The target is a bacterial protein with a HicB-like antitoxin domain: MRYSVLLEPVNEPEFQGYYYAHIPTLDLTTHGQGIEGALAAAQELIEAWIGEKRARGETVPVEAKSLIAQVEVSDALLRP

The starting binder is an antibody Fv: VH: EVQLVESGGGLVQPGGSLRLSCAASGFSFILDNMNWVRQAPGKGLEWVGQIGNKVLSGTTHYAESVKGRFTISRDDSKNSLYLQMNSLKTEDTAVYYCARQIVTSSNSILYWGQGTTVTVSS VL: DIVMTQTPLSLSVTPGQPASISCKSSQSLDGVVIRNRLNWVLQKPGQSPQRLIYEVSKRASGVPDRFSGSGSGTDFTLKISRVEAEDVGVYYCMQAGMRPTFGQGTKLEIK

The predicted pose of the binder on its target:
Amino acid sequence: MRYSVLLEPVNEPEFQGYYYAHIPTLDLTTHGQGIEGALAAAQELIEAWIGEKRARGETVPVEAKSLIAQVEVSDALLRP
Amino acid sequence: EVQLVESGGGLVQPGGSLRLSCAASGFSFILDNMNWVRQAPGKGLEWVGQIGNKVLSGTTHYAESVKGRFTISRDDSKNSLYLQMNSLKTEDTAVYYCARQIVTSSNSILYWGQGTTVTVSS
Amino acid sequence: DIVMTQTPLSLSVTPGQPASISCKSSQSLDGVVIRNRLNWVLQKPGQSPQRLIYEVSKRASGVPDRFSGSGSGTDFTLKISRVEAEDVGVYYCMQAGMRPTFGQGTKLEIK
């Protein structure tokens, strides 16, 4: 089973090299040092969260056939 | 119902030690980041430190003014947060709040306890 | 640290009149993953801090609609359309990316 992870660099002075990791299907967010560290933290968070949900008898969302893509827009549309 | 209740405040002399507790109820404590925030008399809110959830291996961060003197810990089996304060100074006199930081896409929501008062004076 | 700067630090307002509080951050709070991390907190006299506005513009439960929040990037504003006696207290802006940081607070008083 796979869950998509969205990564973003942390732009706080004390945390250079850290990335936020967000799991959209579960609405979970964590972080880690480097892309690898953030992905490892995301996996551990998903596993712990699923464990808590199952221990409470609650359902766990499954990421179905999902695709992530990018589209280009003109920079001129974003100017004031 | 979600509640955060701080305890352990009191009067202590400079150089002394004190341990604060925060009891959490009504939510899954293990997945939340927890913070200590303090407020000196007549002053604003000052972040003291943070302990990450179990996934972050309980990684701690501290304000420069308390590094080396204060230690944050948590006991997930008791839904409890702790602040061990050593080498206390008069500047540490404040109301101490525990604050739950929710792990969400915003990561900016804090829930506050009622506070416990620490007075450091001779 | 992300430094949060509030202005003014003190307001004295006639009941029924509007009030506005500005909050500036030392760096942009915009983001893709962590989006709307600017909050407003109210501390009424003798009380603990309580959530007022979260995610820039969303009112916490029980907060009257005369309170509104707005902004993006580094510039954020809290507005009270008509100040009432119960609005007395200290207003803090706060952000929480990795660690929370707070503005210095704005004390609101009634004339």
């Amino acid at each position: 089973m796979r869950y998509s992870v969205l990564l973003e660099p942390v732009n706080e002075p004390e945390f250079q090299g850290y990335y936020y990791a967000h799991i959209p299907t579960l609405d979970l967010t964590t972080h880690g040092q480097g892309i690898e560290g953030a992905l490892a933290a995301a996996q551990e968070l998903i596993e712990a969260w699923i464990g808590e949900k199952r221990a409470r008898g609650e359902t766990v969302p499954v990421e179905a056939k999902s695709l992530i893509a990018q589209v280009e827009v003109s920079d001129a549309l974003l100017r004031p | 119902e979600v509640q955060l209740v701080e305890s352990g405040g009191g009067l202590v002399q400079p150089g002394g030690s004190l341990r604060l507790s925060c009891a959490a109820s009504g939510f899954s404590f293990i997945l939340d980041n927890m913070n200590w925030v303090r407020q000196a008399p007549g002053k604003g809110l000052e972040w003291v430190g943070q302990i990450g959830n179990k996934v972050l291996s309980g990684t701690t961060h501290y304000a420069e003014s308390v590094k080396g003197r204060f230690t944050i810990s948590r006991d997930d089996s008791k839904n409890s947060l702790y602040l061990q304060m050593n080498s206390l100074k008069t500047e540490d006199t404040a109301v101490y709040y525990c604050a739950r930081q929710i792990v969400t896409s915003s990561n900016s929501i804090l829930y506050w306890g009622q506070g416990t008062t620490v007075t450091v004076s001779s | 640290d992300i430094v949060m700067t509030q202005t003014p630090l003190s307001l004295s307002v006639t009941p029924g009149q509007p009030a506005s509080i500005s909050c500036k951050s030392s760096q942009s709070l915009d983001g893709v993953v962590i989006r709307n991390r600017l909050n407003w907190v109210l501390q009424k006299p003798g009380q603990s801090p309580q959530r007022l506005i979260y995610e820039v513009s969303k009112r916490a439960s029980g907060v009257p609609d005369r309170f509104s929040g707005s902004g993006s990037g580094t510039d954020f504003t809290l507005k009270i359309s008509r100040v009432e006696a119960e609005d007395v207290g200290v207003y803090y802006c706060m952000q929480a990316g990795m660690r929370p940081t707070f503005g210095q607070g704005t004390k609101l008083e009634i004339k």

The site spans a strand surface carrying Glu8, Tyr20, Asp27 and Thr29, a loop from Val10 to Phe15, and a helical face including Leu45, Trp49 and Glu52. Binder residues are marked heavy or light, unmarked residues are the target's, and numbering is sequential along each chain. All structures here are models, and effects on binding are predicted from them rather than measured.

## Heavy Asn107Leu

What does leucine do at this CDR-H3 position? The variant matches the start in silico. Asparagine only grazes Tyr20, whereas leucine rests against Tyr20 and Thr29. Light Val33 loses its own Tyr20 contact, which may offset the gain, and asparagine stays.

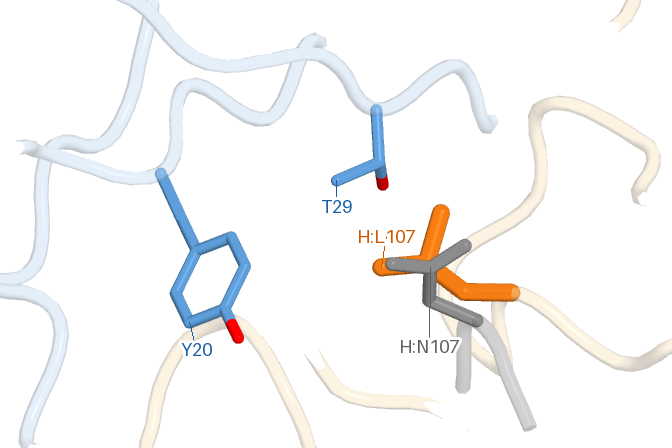
Heavy Asn107Leu beside Tyr20 and Thr29, with the old side chain gray, the new one orange and target residues blue. The close-ups each come from a single predicted structure, whose polar contacts are dashed; the text counts only contacts that most of the models share.

## Light Val33His

How does histidine fare in CDR-L1? It underperforms in silico and is dropped. Histidine keeps valine's packing against Leu6 and His22 and its backbone hydrogen bond to Glu8, but not its packing against Glu8 and Tyr20. A polar ring probably fits this strand surface less well than a compact hydrophobic group.

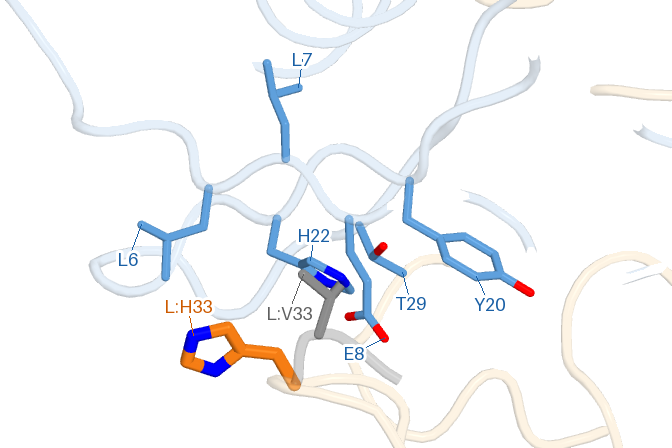
Light Val33His among Leu6, Glu8, Tyr20 and His22.

## Heavy Val55Ile/light Gly97Gln

What if both positions grow? Computed performance is about unchanged, and neither mutation is kept. Isoleucine meets Ala41, Glu44 and Leu45 just as valine does, while glutamine, like glycine, only brushes Glu12 and Tyr20.

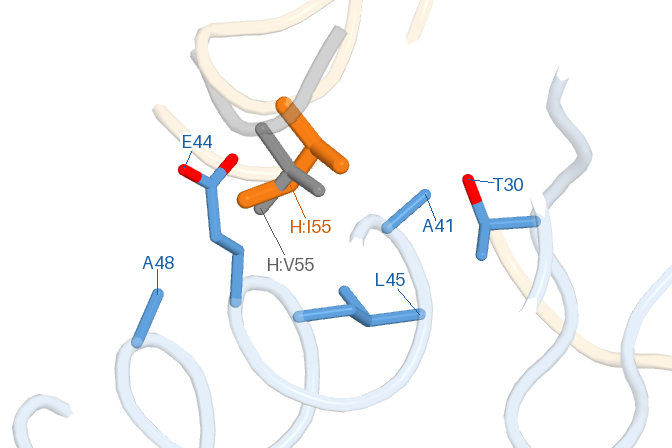
Heavy Val55Ile near Ala41, Glu44 and Leu45.

## Light Val32Lys

Does a positive charge near Glu8 matter? The variant ties with the start in silico, so valine stays. The backbone hydrogen bond to Glu8 survives, but lysine gives up packing against Leu6 and forms no salt bridge.

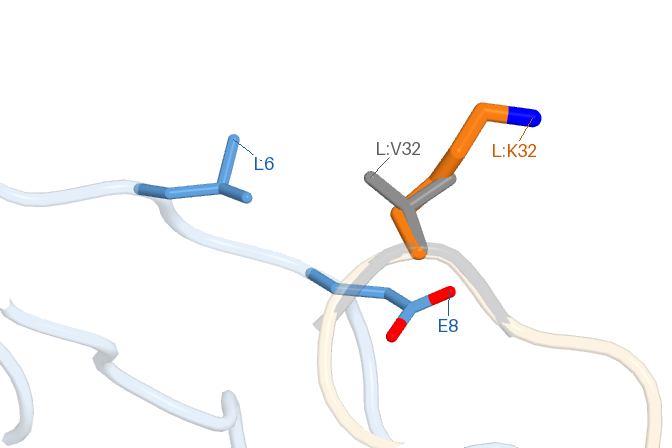
Light Val32Lys beside Leu6 and Glu8.

## Heavy Ser105Asn/light Val33Arg

How do larger polar residues fare over the strands? The pair underperforms in silico and is set aside. Serine has only slight contact with the target, while valine lies against Leu6, Glu8, Tyr20 and His22. Arginine may disrupt that packing, but the complex cannot be modelled reliably and neither mutation is tested alone.

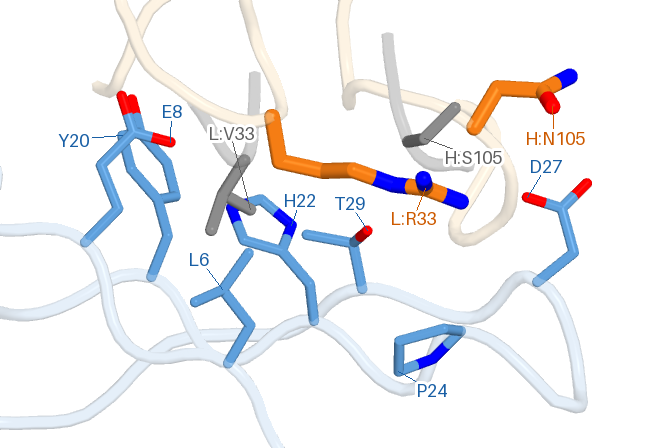
Heavy Ser105Asn/light Val33Arg with Leu6, Glu8, Tyr20, His22, Asp27 and Thr29.

## Light Gly31Arg/Val33Lys

What about two positive charges near Glu8? This variant underperforms by a wide margin in silico and is discarded. The glycine scarcely reaches Glu8, and the new residues' contacts are unknown because the pose is uncertain. Losing light Val33 is again a plausible cause, though the arginine could contribute.

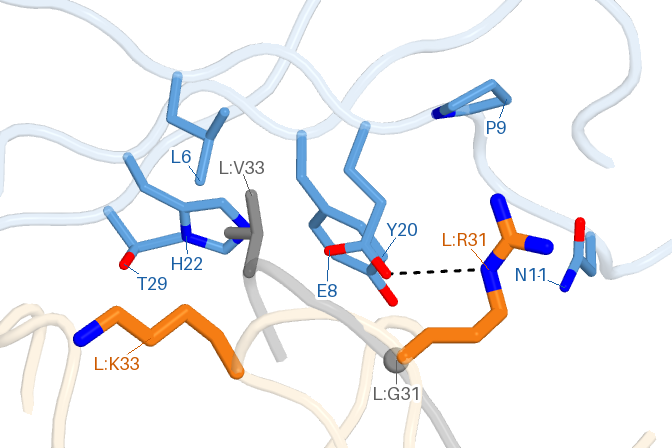
Light Gly31Arg/Val33Lys near Leu6, Glu8, Asn11 and Tyr20.

## Heavy Ser105Gly

What follows from removing this CDR-H3 side chain? Glycine outperforms serine in silico, giving the best design so far. Where serine skims His22, Asp27 and Thr29, the glycine backbone hydrogen-bonds to Thr29 and to the backbone of Asp27. Heavy Asn107 also engages Thr29, suggesting that the loop settles against the strand, although some light-chain contacts are lost.

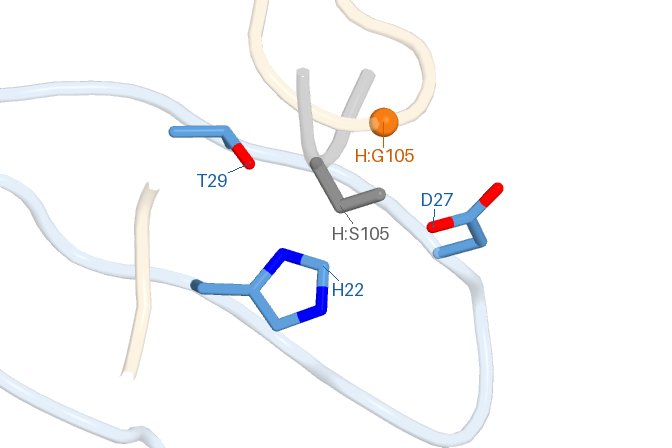
Heavy Ser105Gly beside His22, Asp27 and Thr29.

## Heavy Leu31Trp

How does tryptophan fare in CDR-H1? In silico, it greatly underperforms the best design so far, so leucine stays. Tryptophan keeps the Ala48 contact and hydrogen-bonds to Glu52, but loses leucine's packing against Trp49. Heavy Asn107 also lets go of Thr29, so the bulky ring may shift the heavy chain.

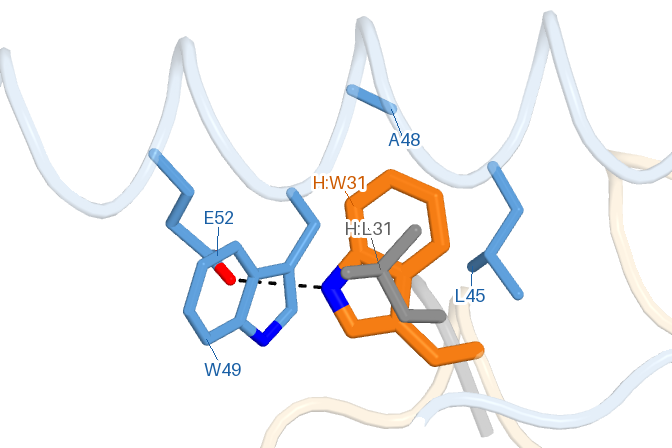
Heavy Leu31Trp with Ala48, Trp49 and Glu52.

## Heavy Val55Ala

What does a smaller residue do against the helix? Alanine outperforms valine in silico and is carried forward with heavy Gly105. It still touches Glu44 and Leu45 but leaves Ala41, while heavy Ser28 gains packing against Glu52. Less bulk may let the heavy chain seat better along the helix.

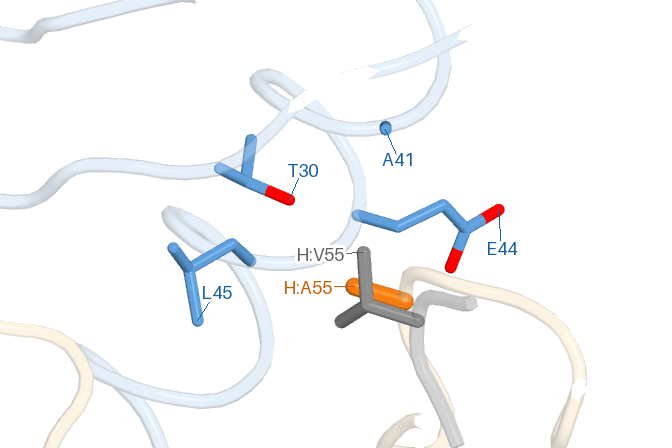
Heavy Val55Ala near Ala41, Glu44 and Leu45.

## Heavy Gly58Tyr/Leu110Asp

What comes of an aromatic ring in CDR-H2 and an acid in CDR-H3? Together they outperform the best design so far in silico, and both are kept. Neither position has a consistent target contact before or after. Elsewhere, light Arg99 gains packing against Phe15, while light Ile34 loses its Thr29 packing and light Arg37 its hydrogen bond to Tyr20. These contacts do not explain the gain, and neither mutation can be credited alone.

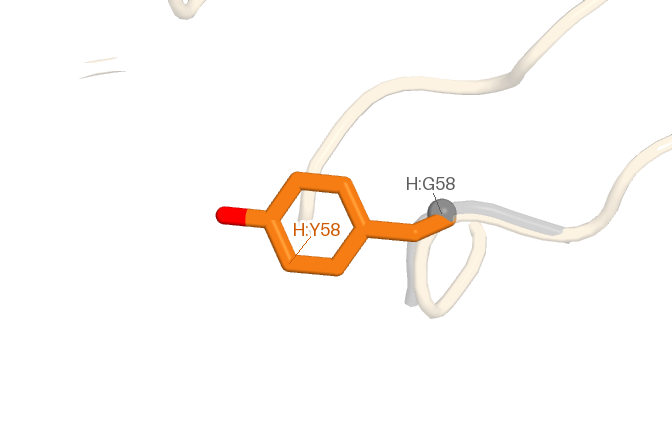
Heavy Gly58Tyr, with no target residue near enough to draw.

## Light Met98Leu

How does leucine compare with methionine in CDR-L3? The two are level in silico, and methionine stays. Both contact Val10, Phe15, Tyr18, Tyr20 and His31, though leucine loses packing against Glu12. This largely aromatic patch seems to accept either hydrophobic shape.

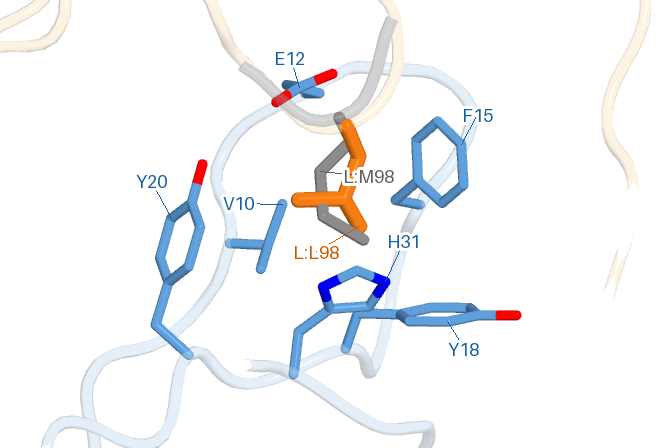
Light Met98Leu among Val10, Glu12, Phe15, Tyr18, Tyr20 and His31.

## Heavy Leu31Val

What if this side chain is shortened? Computed performance hardly moves, and leucine remains. Valine loses Ala48 but holds Trp49 and Glu52. Taken with the tryptophan variant, this suggests that reaching Trp49 matters more than reaching Ala48.

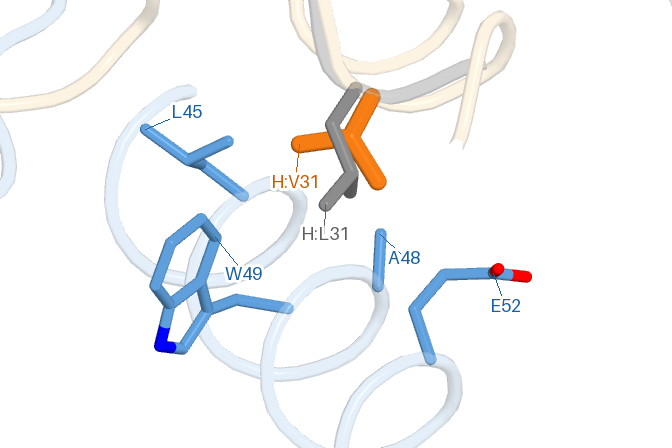
Heavy Leu31Val with Ala48, Trp49 and Glu52.

## Heavy Leu56Gln

Does a polar residue suit this CDR-H2 position? It performs on a par with leucine in silico and is not adopted. Glutamine preserves the packing against His31 and adds hydrogen bonds to Thr30 and His31. These may only repay the cost of stripping water from the amide.

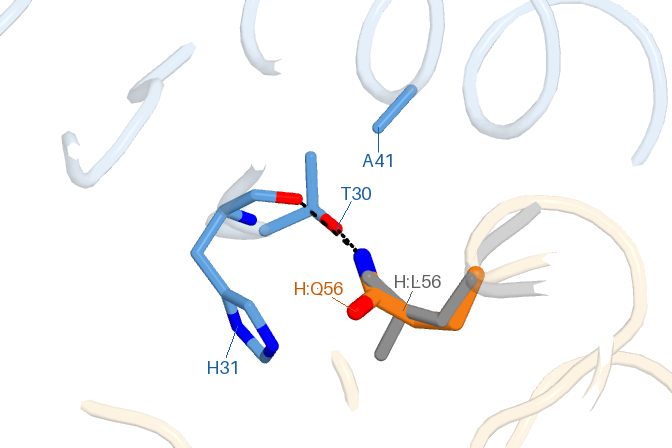
Heavy Leu56Gln beside Thr30 and His31.

## Heavy Ala55Lys/light Gly97Tyr

What happens when two small residues become large? The variant underperforms sharply in silico and is rejected. Lysine touches Glu44 without a salt bridge and loses alanine's Leu45 contact. Tyrosine leans on Tyr20, which glycine hardly reaches. Crowding at either position could be responsible.

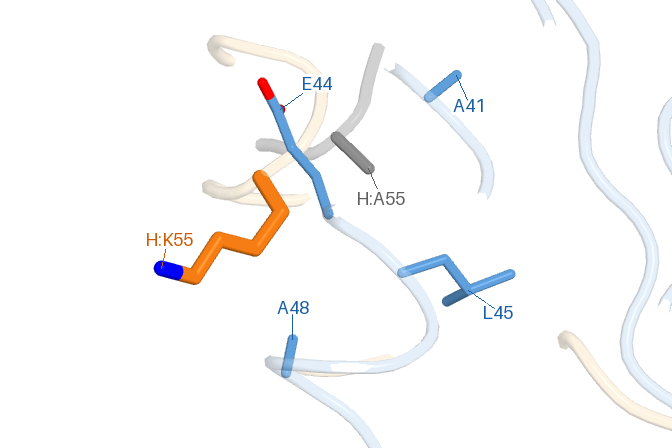
Heavy Ala55Lys near Ala41, Glu44, Leu45 and Ala48.

## Light Arg35Tyr

What does trading a charge for a ring do? The result is a draw in silico, and arginine stays. Its salt bridge to Asp27 gives way to a hydrogen bond with Asp27 and packing against His22, apparently an even exchange.

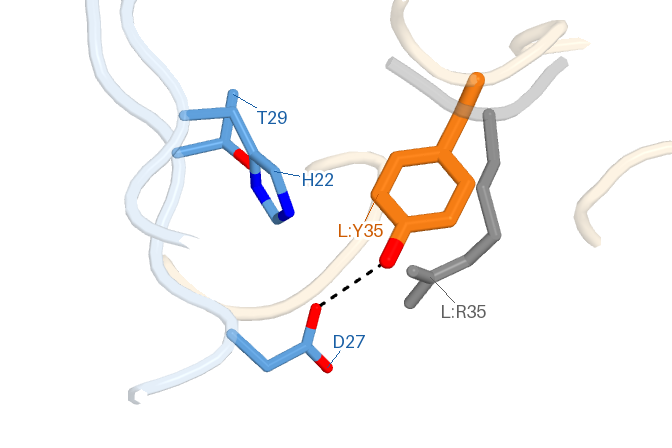
Light Arg35Tyr beside His22 and Asp27.

## Light Gln27His

How does histidine fare beside the target's loop? It makes little difference in silico and is not kept. Glutamine's hydrogen bond to the Asn11 backbone is replaced by packing against Pro13. The backbone of light Ser28 now bonds to Asn11, which may compensate.

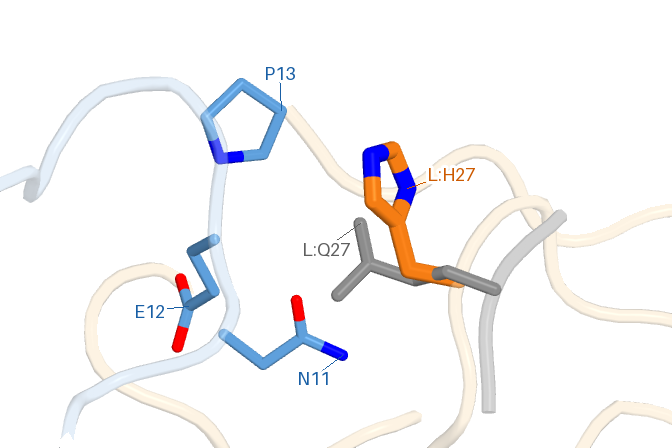
Light Gln27His with Asn11, Glu12 and Pro13.

## Heavy Gly105Glu

What does glutamate do in place of this glycine? It runs about even in silico, so glycine stays. Glutamate has a backbone hydrogen bond to Asp27 but loses the one to Thr29. New packing of heavy Val103 against Leu28 and heavy Thr104 against Asp27 may make up for it. Small size alone therefore seems not to explain glycine's advantage over serine.

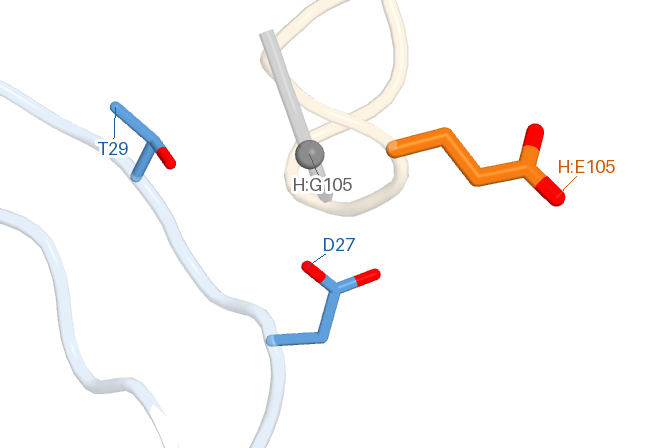
Heavy Gly105Glu beside Asp27 and Thr29.

## The overall best

The best design carries heavy Val55Ala/Gly58Tyr/Ser105Gly/Leu110Asp. It far outperforms the start in silico, and its interface is modelled with confidence.

Its sequence is: VH: EVQLVESGGGLVQPGGSLRLSCAASGFSFILDNMNWVRQAPGKGLEWVGQIGNKALSYTTHYAESVKGRFTISRDDSKNSLYLQMNSLKTEDTAVYYCARQIVTGSNSIDYWGQGTTVTVSS VL: DIVMTQTPLSLSVTPGQPASISCKSSQSLDGVVIRNRLNWVLQKPGQSPQRLIYEVSKRASGVPDRFSGSGSGTDFTLKISRVEAEDVGVYYCMQAGMRPTFGQGTKLEIK

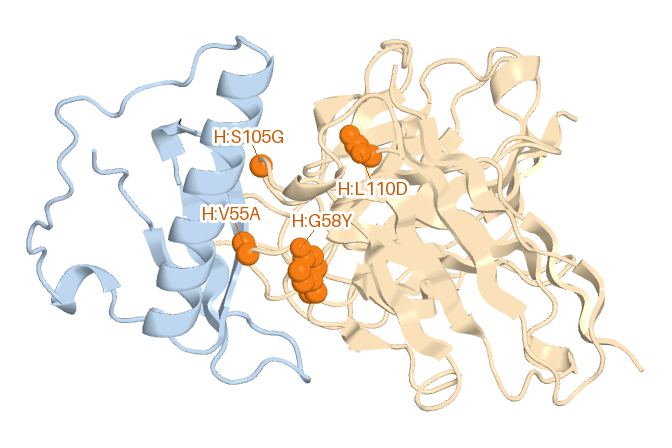
The final complex, with the target pale blue, the binder pale orange and side chains that differ from the start as orange spheres.

## What this target wants

Along the strands, the predictions favor backbone hydrogen bonds from light residues 32 to 34 to Glu8, and from heavy Val103 and Gly105 to the strand bearing Asp27 and Thr29. They prefer compact, hydrophobic valine at light 33, and glycine or glutamate at heavy 105. The patch around Phe15 and Tyr20 takes methionine or leucine at light 98.

Against the helix, the predictions favor leucine or valine at heavy 31 and alanine at heavy 55. Heavy Tyr58 and Asp110 help as a pair, for reasons that remain unclear.

The models argue against tryptophan at heavy 31, histidine at light 33, the tested pairs that put a positive charge at light 33, and heavy Lys55 with light Tyr97. Although the site is rich in acidic residues, no variant that introduces lysine or arginine improves predicted binding.